Mutating a nanobody against a Rhodospirillales translational repressor

A methionine on a strand, just ahead of a short acidic turn, is the landmark of the site studied here. The target is the cytotoxic translational repressor of a toxin-antitoxin stability system from Rhodospirillales, possibly a single domain of it, and the binder is a 120-residue nanobody.

Target sequence: MPTVTYRKTPLKVLRRMQPKTARAIRDKVAEITEAPSGQAHGVVKLAGRPGYRVCVGDWRVIFEMDGEALDVLDINTRGGAYKTRKRKRP

Starting nanobody: QVQLQESGGGLVQPGGSLRLSCAASGSISRILVMGWYRQTPGNQRELVATIFAFGFTTYADSLKGRFTISRENAENTVYLQMNSLKPEDTAIYYCKYILASSGGGYDSYWGQGTQVTVSS

Modelled complex:
Amino acid sequence: MPTVTYRKTPLKVLRRMQPKTARAIRDKVAEITEAPSGQAHGVVKLAGRPGYRVCVGDWRVIFEMDGEALDVLDINTRGGAYKTRKRKRP
Amino acid sequence: QVQLQESGGGLVQPGGSLRLSCAASGSISRILVMGWYRQTPGNQRELVATIFAFGFTTYADSLKGRFTISRENAENTVYLQMNSLKPEDTAIYYCKYILASSGGGYDSYWGQGTQVTVSS
């Protein structure tokens, strides 16, 4: 049975964001586990490490497939991981 | 109401290769995960590899680089390519499908198994 689990840190992030945004993230993650082959748009395999990312608005969701499960490892803003975005804003 | 049929097992010499196939038939709802497991006498079934609906794959750590899982989208078929086979790979290999159920949740189905024997 495919199970979606959230690690402690991303779960805390979800609890602090606006409810609409948190729902959009949870819905996207569920959609990934249930999407037909070739239709999980926006999912990218991470370079240099195991796992995948998907973007929901300005948020990056980092996850890994292990056995039959999807485990959400991290949720952060795209700006926090990419310095170019900060320097381009102003 | 799903039947899984494995094929491709058999006897092979060490260093050889085999390709296992598992085809699903019957009332096939949305397939979420397909996988291969193996079992030796006296032991639990152990995960070999899984492939998710999007083509994402996982492998048991001990098997990395020798086995490749793949699928045929249009035919509800999953494959396991096994290379550089060793006597320790001797086992019954089972496929498993996880499907979305009509009432929500998930249903799991197992094949009946195919024997792989790597002669020493």

Every structure and verdict below comes from computation, and none from measurement. Numbering runs sequentially along each chain, without an antibody scheme, and residues belong to the binder unless marked as the target's. Each trial mutates the best design so far, called the parent. The starting nanobody has no reliably predicted position on the target.

Trial 1. Problem: Explain whether A100K/Y106S gains or loses affinity compared with the parent. Solution: It gains predicted affinity and becomes the parent. The nanobody now settles into a defined pose. In CDR3, K100 forms a salt bridge with target E34, which alanine cannot do, and S106 hydrogen-bonds to the backbone of target M1. Either mutation, or both, may account for the gain.

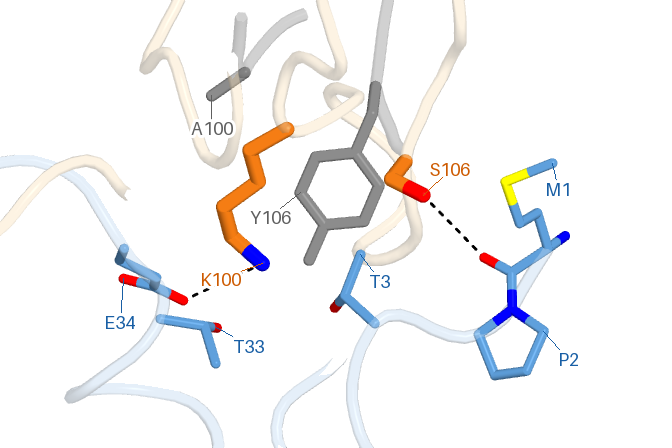
A100K/Y106S near target M1, P2 and E34, with old side chains in gray, new ones in orange and target residues in blue. Only one of the repeated predictions is pictured each time, with dashes for its possible hydrogen bonds; the description keeps to bonds found in a majority of the models.

Trial 2. Problem: Evaluate F54I/F56I: better binder, worse binder, or equivalent? Solution: A better binder, as modelled, and both mutations are kept. In CDR2, F54 lies against target I32, T33, A40 and M65, whereas I54 only grazes target I32, A35 and M65. Position 56 keeps target Y52 and M65 but leaves target V43. Less contact does not explain a gain, though this largely hydrophobic patch may accommodate smaller side chains more easily.

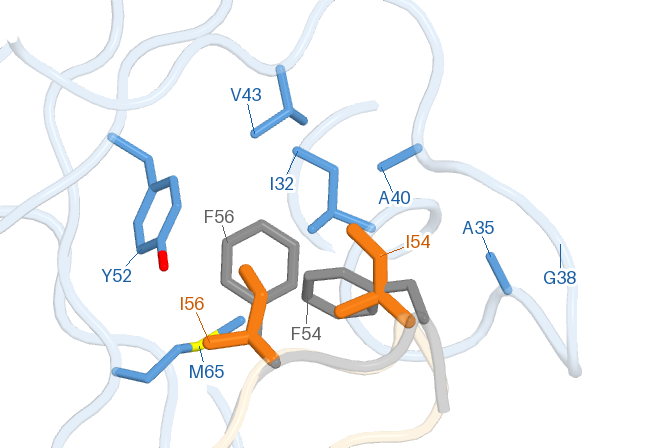
F54I/F56I beside target I32, V43, Y52 and M65.

Trial 3. Problem: Does R30H/K96V make the nanobody bind better? Solution: No, predicted binding is far worse, and the parent stays. In the parent, R30 in CDR1 forms a salt bridge with target E34, as K96 in CDR3 does with target E68. The variant cannot be placed reliably, plausibly because valine and a mostly neutral histidine leave these acids less well paired.

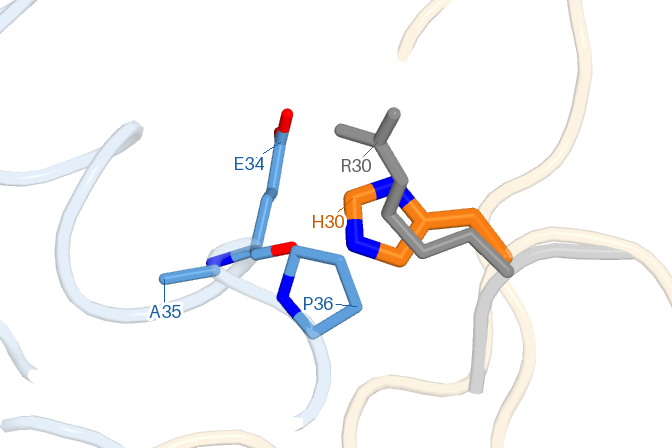
R30H overlaid on the parent's pose, near target E34, A35 and P36.

Trial 4. Problem: Can you tell whether R30V/F52K/K96R improves or worsens binding? Solution: It greatly worsens predicted binding and is dropped. No dependable pose remains. Valine cannot continue the pairing of R30 with target E34, and lysine puts a charge where F52 in CDR2 rests against target M65, E68 and A69. K96R preserves the charge facing target E68, but its own effect cannot be separated.

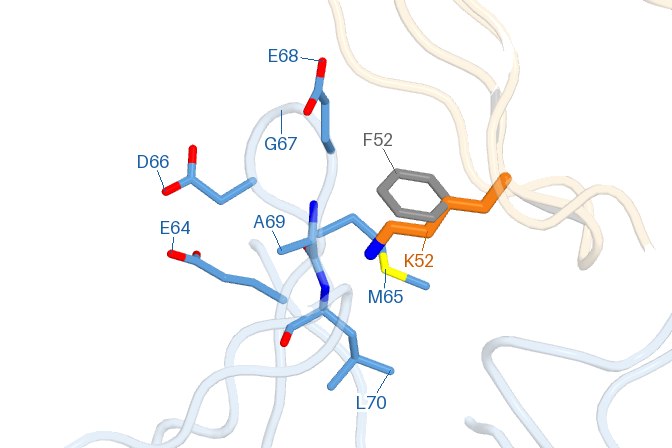
F52K overlaid on the parent's pose, near target M65, E68 and A69.

Trial 5. Problem: Does K100Y/S106F make this binder stickier? Solution: No, it is predicted to be far less sticky and is discarded. The model finds no convincing placement. Tyrosine cannot replace the salt bridge from K100 to target E34, and phenylalanine may crowd target M1, whose backbone bonds to S106. The starting design likewise has an uncharged residue at 100 and an aromatic one at 106.

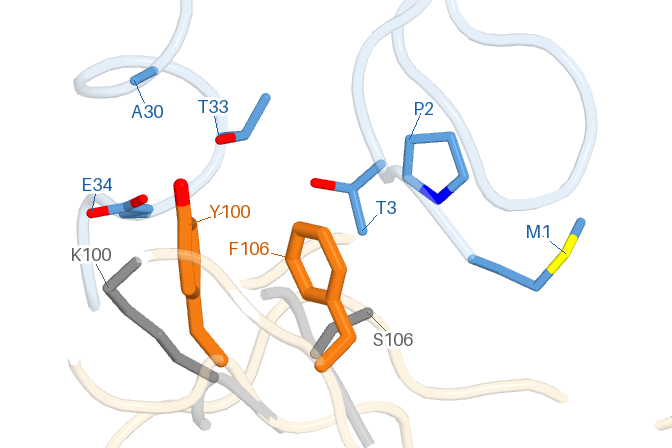
K100Y/S106F overlaid on the parent's pose, near target M1, P2 and E34.

Trial 6. Problem: Estimate whether S101R strengthens, weakens or preserves binding. Solution: It preserves binding, by this prediction, so the parent stays. Neither side chain at this CDR3 position touches the target consistently. Elsewhere, R30 trades its salt bridge with target E34 for a hydrogen bond to that residue's backbone, suggesting that this particular bridge is dispensable.

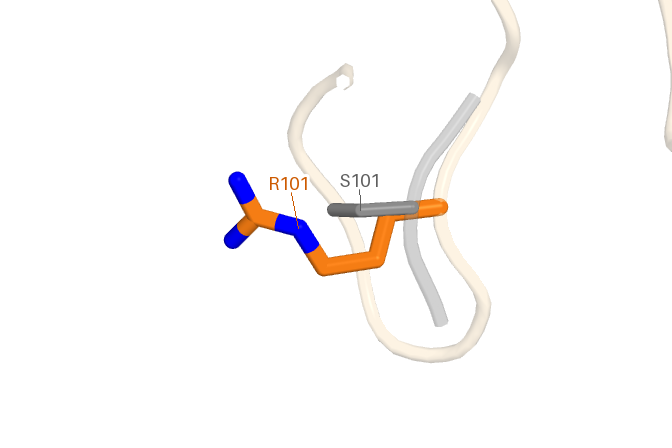
S101R, with no target residue close enough to draw.

Trial 7. Problem: Explain whether T50P/F52H/S106N gains or loses affinity. Solution: It loses a great deal of predicted affinity and is dropped. The pose becomes uncertain. Proline lacks the hydroxyl with which T50 in CDR2 can bond to the backbone of target G67, and histidine offers a more polar ring to target M65 and A69. Asparagine may also disturb the bond from position 106 to target M1.

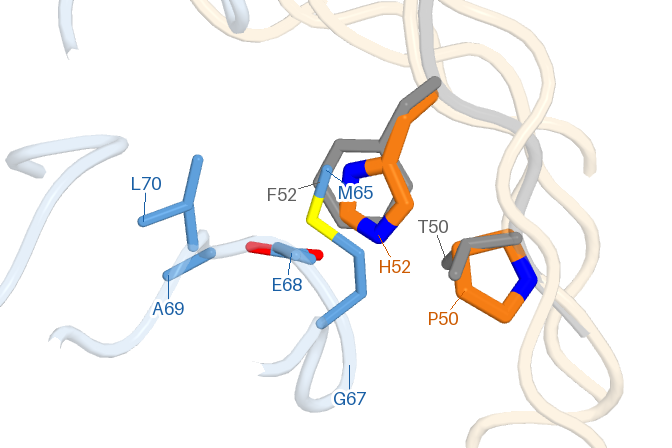
T50P/F52H overlaid on the parent's pose, near target M65, G67 and E68.

Trial 8. Problem: Evaluate V33I: better binder, worse binder, or equivalent? Solution: A better binder in the prediction, and the new parent. V33 in CDR1 only brushes target E68, while the longer I33 sits against target P2 and E68. L32, T58 and S106 gain packing with target P2, D66 and M1 respectively, although R30 and K96 lose theirs with target E34 and E68. The added carbon probably fills spare room.

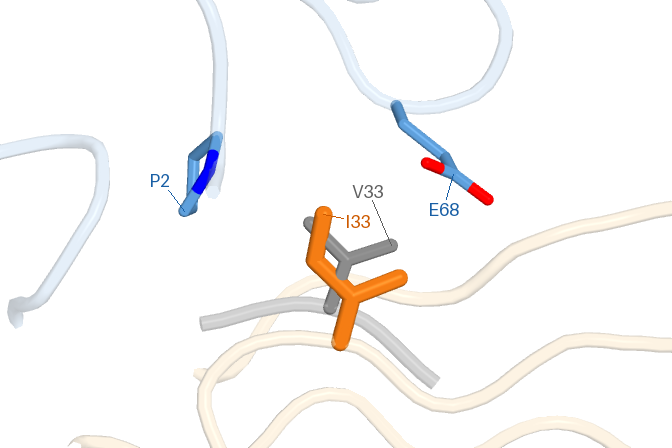
V33I beside target P2 and E68.

Trial 9. Problem: Does K100R make the nanobody bind better? Solution: No, computed binding stays about the same, and K100 is retained. Arginine reproduces both the packing and the salt bridge with target E34, so positive charge seems to matter more here than the group that carries it.

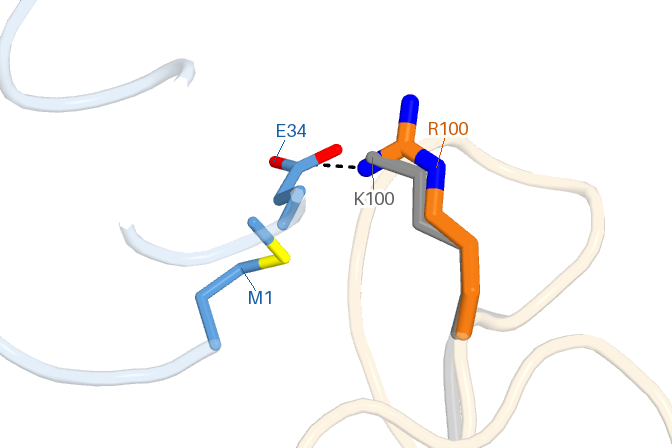
K100R beside target M1 and E34.

Trial 10. Problem: Can you tell whether I33L improves or worsens binding? Solution: Neither; it looks neutral in the model, and I33 stays. Leucine keeps the contact with target E68 but gives up target P2, and I98 in CDR3 loses its packing with target E68. Isoleucine's advantage over valine may therefore lie in its bulk more than in reaching target P2.

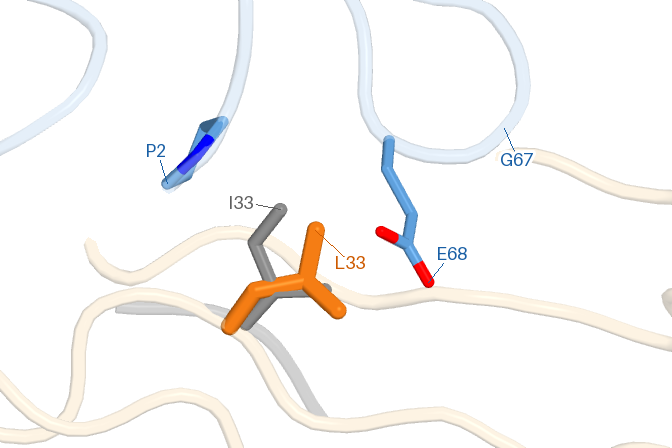
I33L beside target P2, G67 and E68.

Trial 11. Problem: Does I56V make this binder stickier? Solution: No, it is predicted to be less sticky, and I56 stays. Valine still meets target Y52 and M65, but its neighbours suffer. A53 and I54 lose their main-chain hydrogen bonds to target S37 and A35, and I54 loses contact with target H41. The shorter side chain may shift how CDR2 sits.

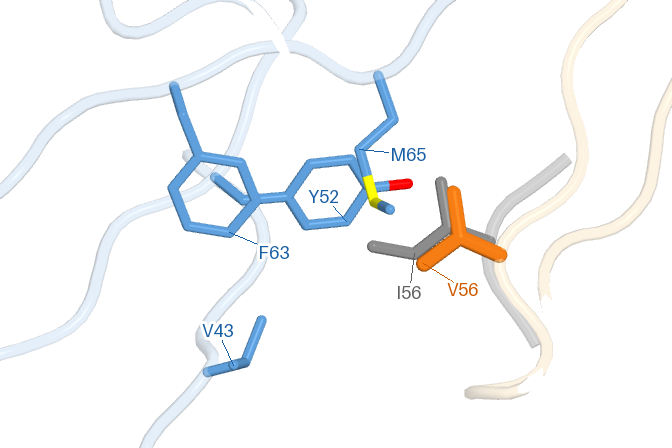
I56V beside target V43, Y52, F63 and M65.

Trial 12. Problem: Estimate whether I33V/K96N/I98K strengthens, weakens or preserves binding. Solution: It sharply weakens predicted binding and is discarded. No trustworthy pose emerges. In the parent, I33 and I98 flank target E68 while K96 pairs with its charge. The new lysine at 98 does not rescue the variant, which suggests that the arrangement around this glutamate matters as well as the net charge.

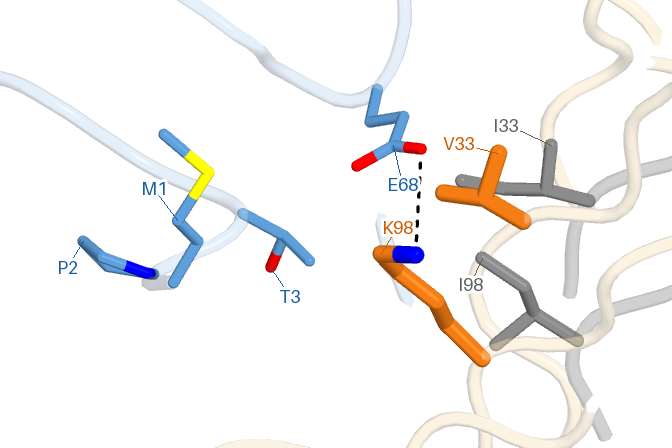
I33V/I98K overlaid on the parent's pose, near target M1, P2 and E68.

Trial 13. Problem: Explain whether I33P/T50V/T58V gains or loses affinity. Solution: Predicted affinity falls steeply, and the parent stays. The binder has no well-defined placement. T50 and T58 in CDR2 hydrogen-bond to the backbone of target G67, and valine copies their shape without the hydroxyl. Proline may also distort CDR1 where I33 meets target P2 and E68, so the cause is not isolated.

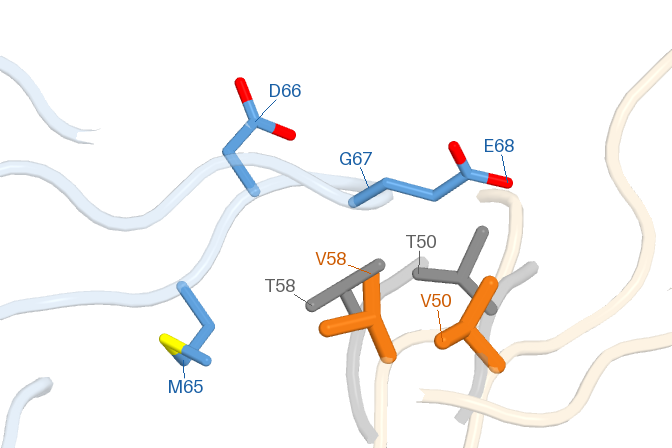
T50V/T58V overlaid on the parent's pose, near target M65, D66 and G67.

Trial 14. Problem: Evaluate M34Q/F52W/T57I: better binder, worse binder, or equivalent? Solution: A better binder, as computed, and all three mutations enter the parent. Like F52, W52 covers target M65, E68 and A69, but it also reaches target P2 and T33 and hydrogen-bonds to the backbone of target G67. K96 regains packing with target E68. Positions 34 in CDR1 and 57 in CDR2 make no lasting target contact before or after. The larger ring with its NH donor is thus the likeliest contributor, although it is not tested alone.

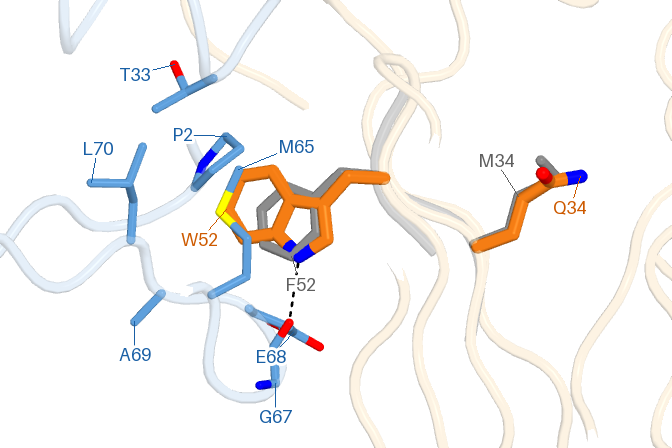
M34Q/F52W with target P2, T33, M65, G67 and E68.

Trial 15. Problem: Does I56V/T58A/K100R make the nanobody bind better? Solution: No, modelled binding is far worse, and the variant is dropped. V56 keeps target Y52 and M65, but the main-chain bonds of A53 and I54 vanish again. A58 retains target D66 while losing target M65 and the bond to target G67. R100 keeps the salt bridge to target E34 without the packing. On the previous parent, I56V alone costs less and K100R is neutral, so T58A probably adds to the damage.

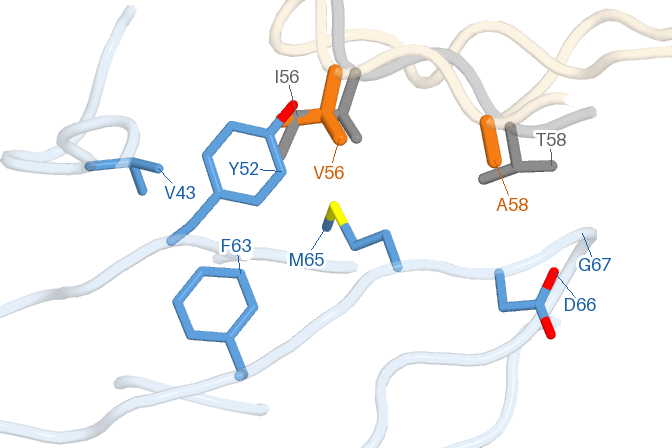
I56V/T58A beside target Y52, M65, D66 and G67.

Trial 16. Problem: Can you tell whether A53T/I54V improves or worsens binding? Solution: It worsens predicted binding and is not kept. In CDR2, T53 holds the main-chain bond to target S37, adds packing with target E34 and A35, and bonds to the latter's backbone. V54, however, gives up target A35, H41 and V43, main-chain bond included, for target I32, and S106 loses packing with target M1. These losses appear to outweigh the gains.

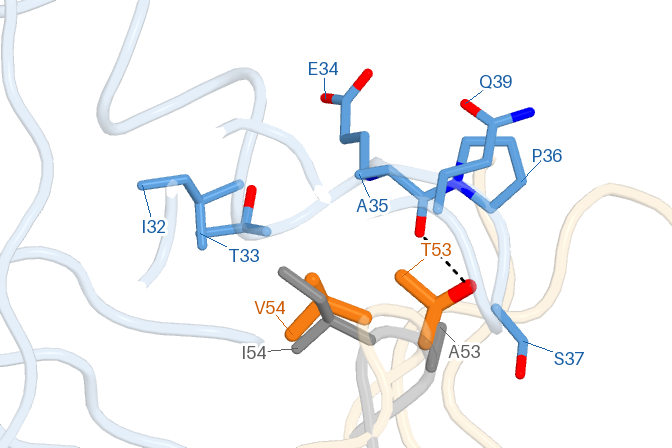
A53T/I54V beside target I32, E34, A35 and S37.

Trial 17. Problem: Does I56L make this binder stickier? Solution: No, it is expected to be less sticky, and I56 stays. Leucine keeps target Y52 and M65 and adds target V43 and F63, while I54 picks up target I32. The contacts do not explain the loss. Since valine also falls short, isoleucine's combination of length and branching near the backbone may matter.

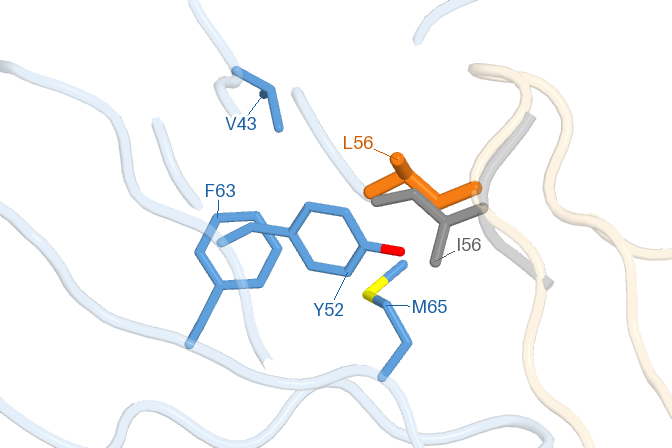
I56L beside target V43, Y52, F63 and M65.

Trial 18. Problem: Estimate whether I56D/G105N strengthens, weakens or preserves binding. Solution: It weakens binding severely, by this prediction, and is discarded. The model cannot settle on a pose. Aspartate brings a charge to where I56 meets target Y52 and M65, and burying it is probably costly. G105 in CDR3 only skims target M1, but replacing it could also restrict the loop.

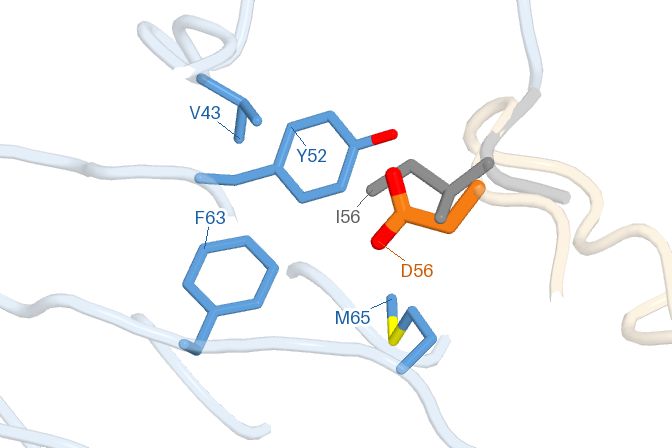
I56D overlaid on the parent's pose, near target V43, Y52, F63 and M65.

The best design comes from trial 14. It carries V33I/M34Q/F52W/F54I/F56I/T57I/A100K/Y106S, has a confidently modelled interface, and is predicted to bind far better than the starting nanobody.

Final nanobody: QVQLQESGGGLVQPGGSLRLSCAASGSISRILIQGWYRQTPGNQRELVATIWAIGIITYADSLKGRFTISRENAENTVYLQMNSLKPEDTAIYYCKYILKSSGGGSDSYWGQGTQVTVSS

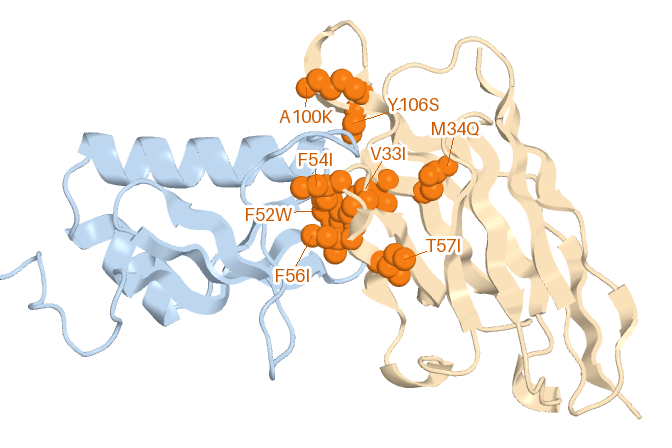
The whole final complex, with the target in pale blue, the binder in pale orange and side chains that differ from the start as orange spheres.

Against this target, the predictions favor a closely fitted hydrophobic CDR2: a large aromatic at 52 over target M65, isoleucine at 56 against target Y52 and M65, and A53 and I54 placed for main-chain bonds to target S37 and A35. They favor hydroxyls at 50 and 58 for the backbone of target G67, and a small polar residue at 106 beside target M1. The acids call for positive partners, with lysine or arginine at 100 for target E34 and lysine at 96 for target E68, flanked by I98 and by isoleucine or leucine at 33.

The predictions disfavor shortening or rebranching I56. On the less direct evidence of combined mutations, they also argue against charges at 52, 56 or 98, loss of charge at 96 or 100, loss of the threonine hydroxyls, proline at 33 or 50, and an aromatic ring at 106.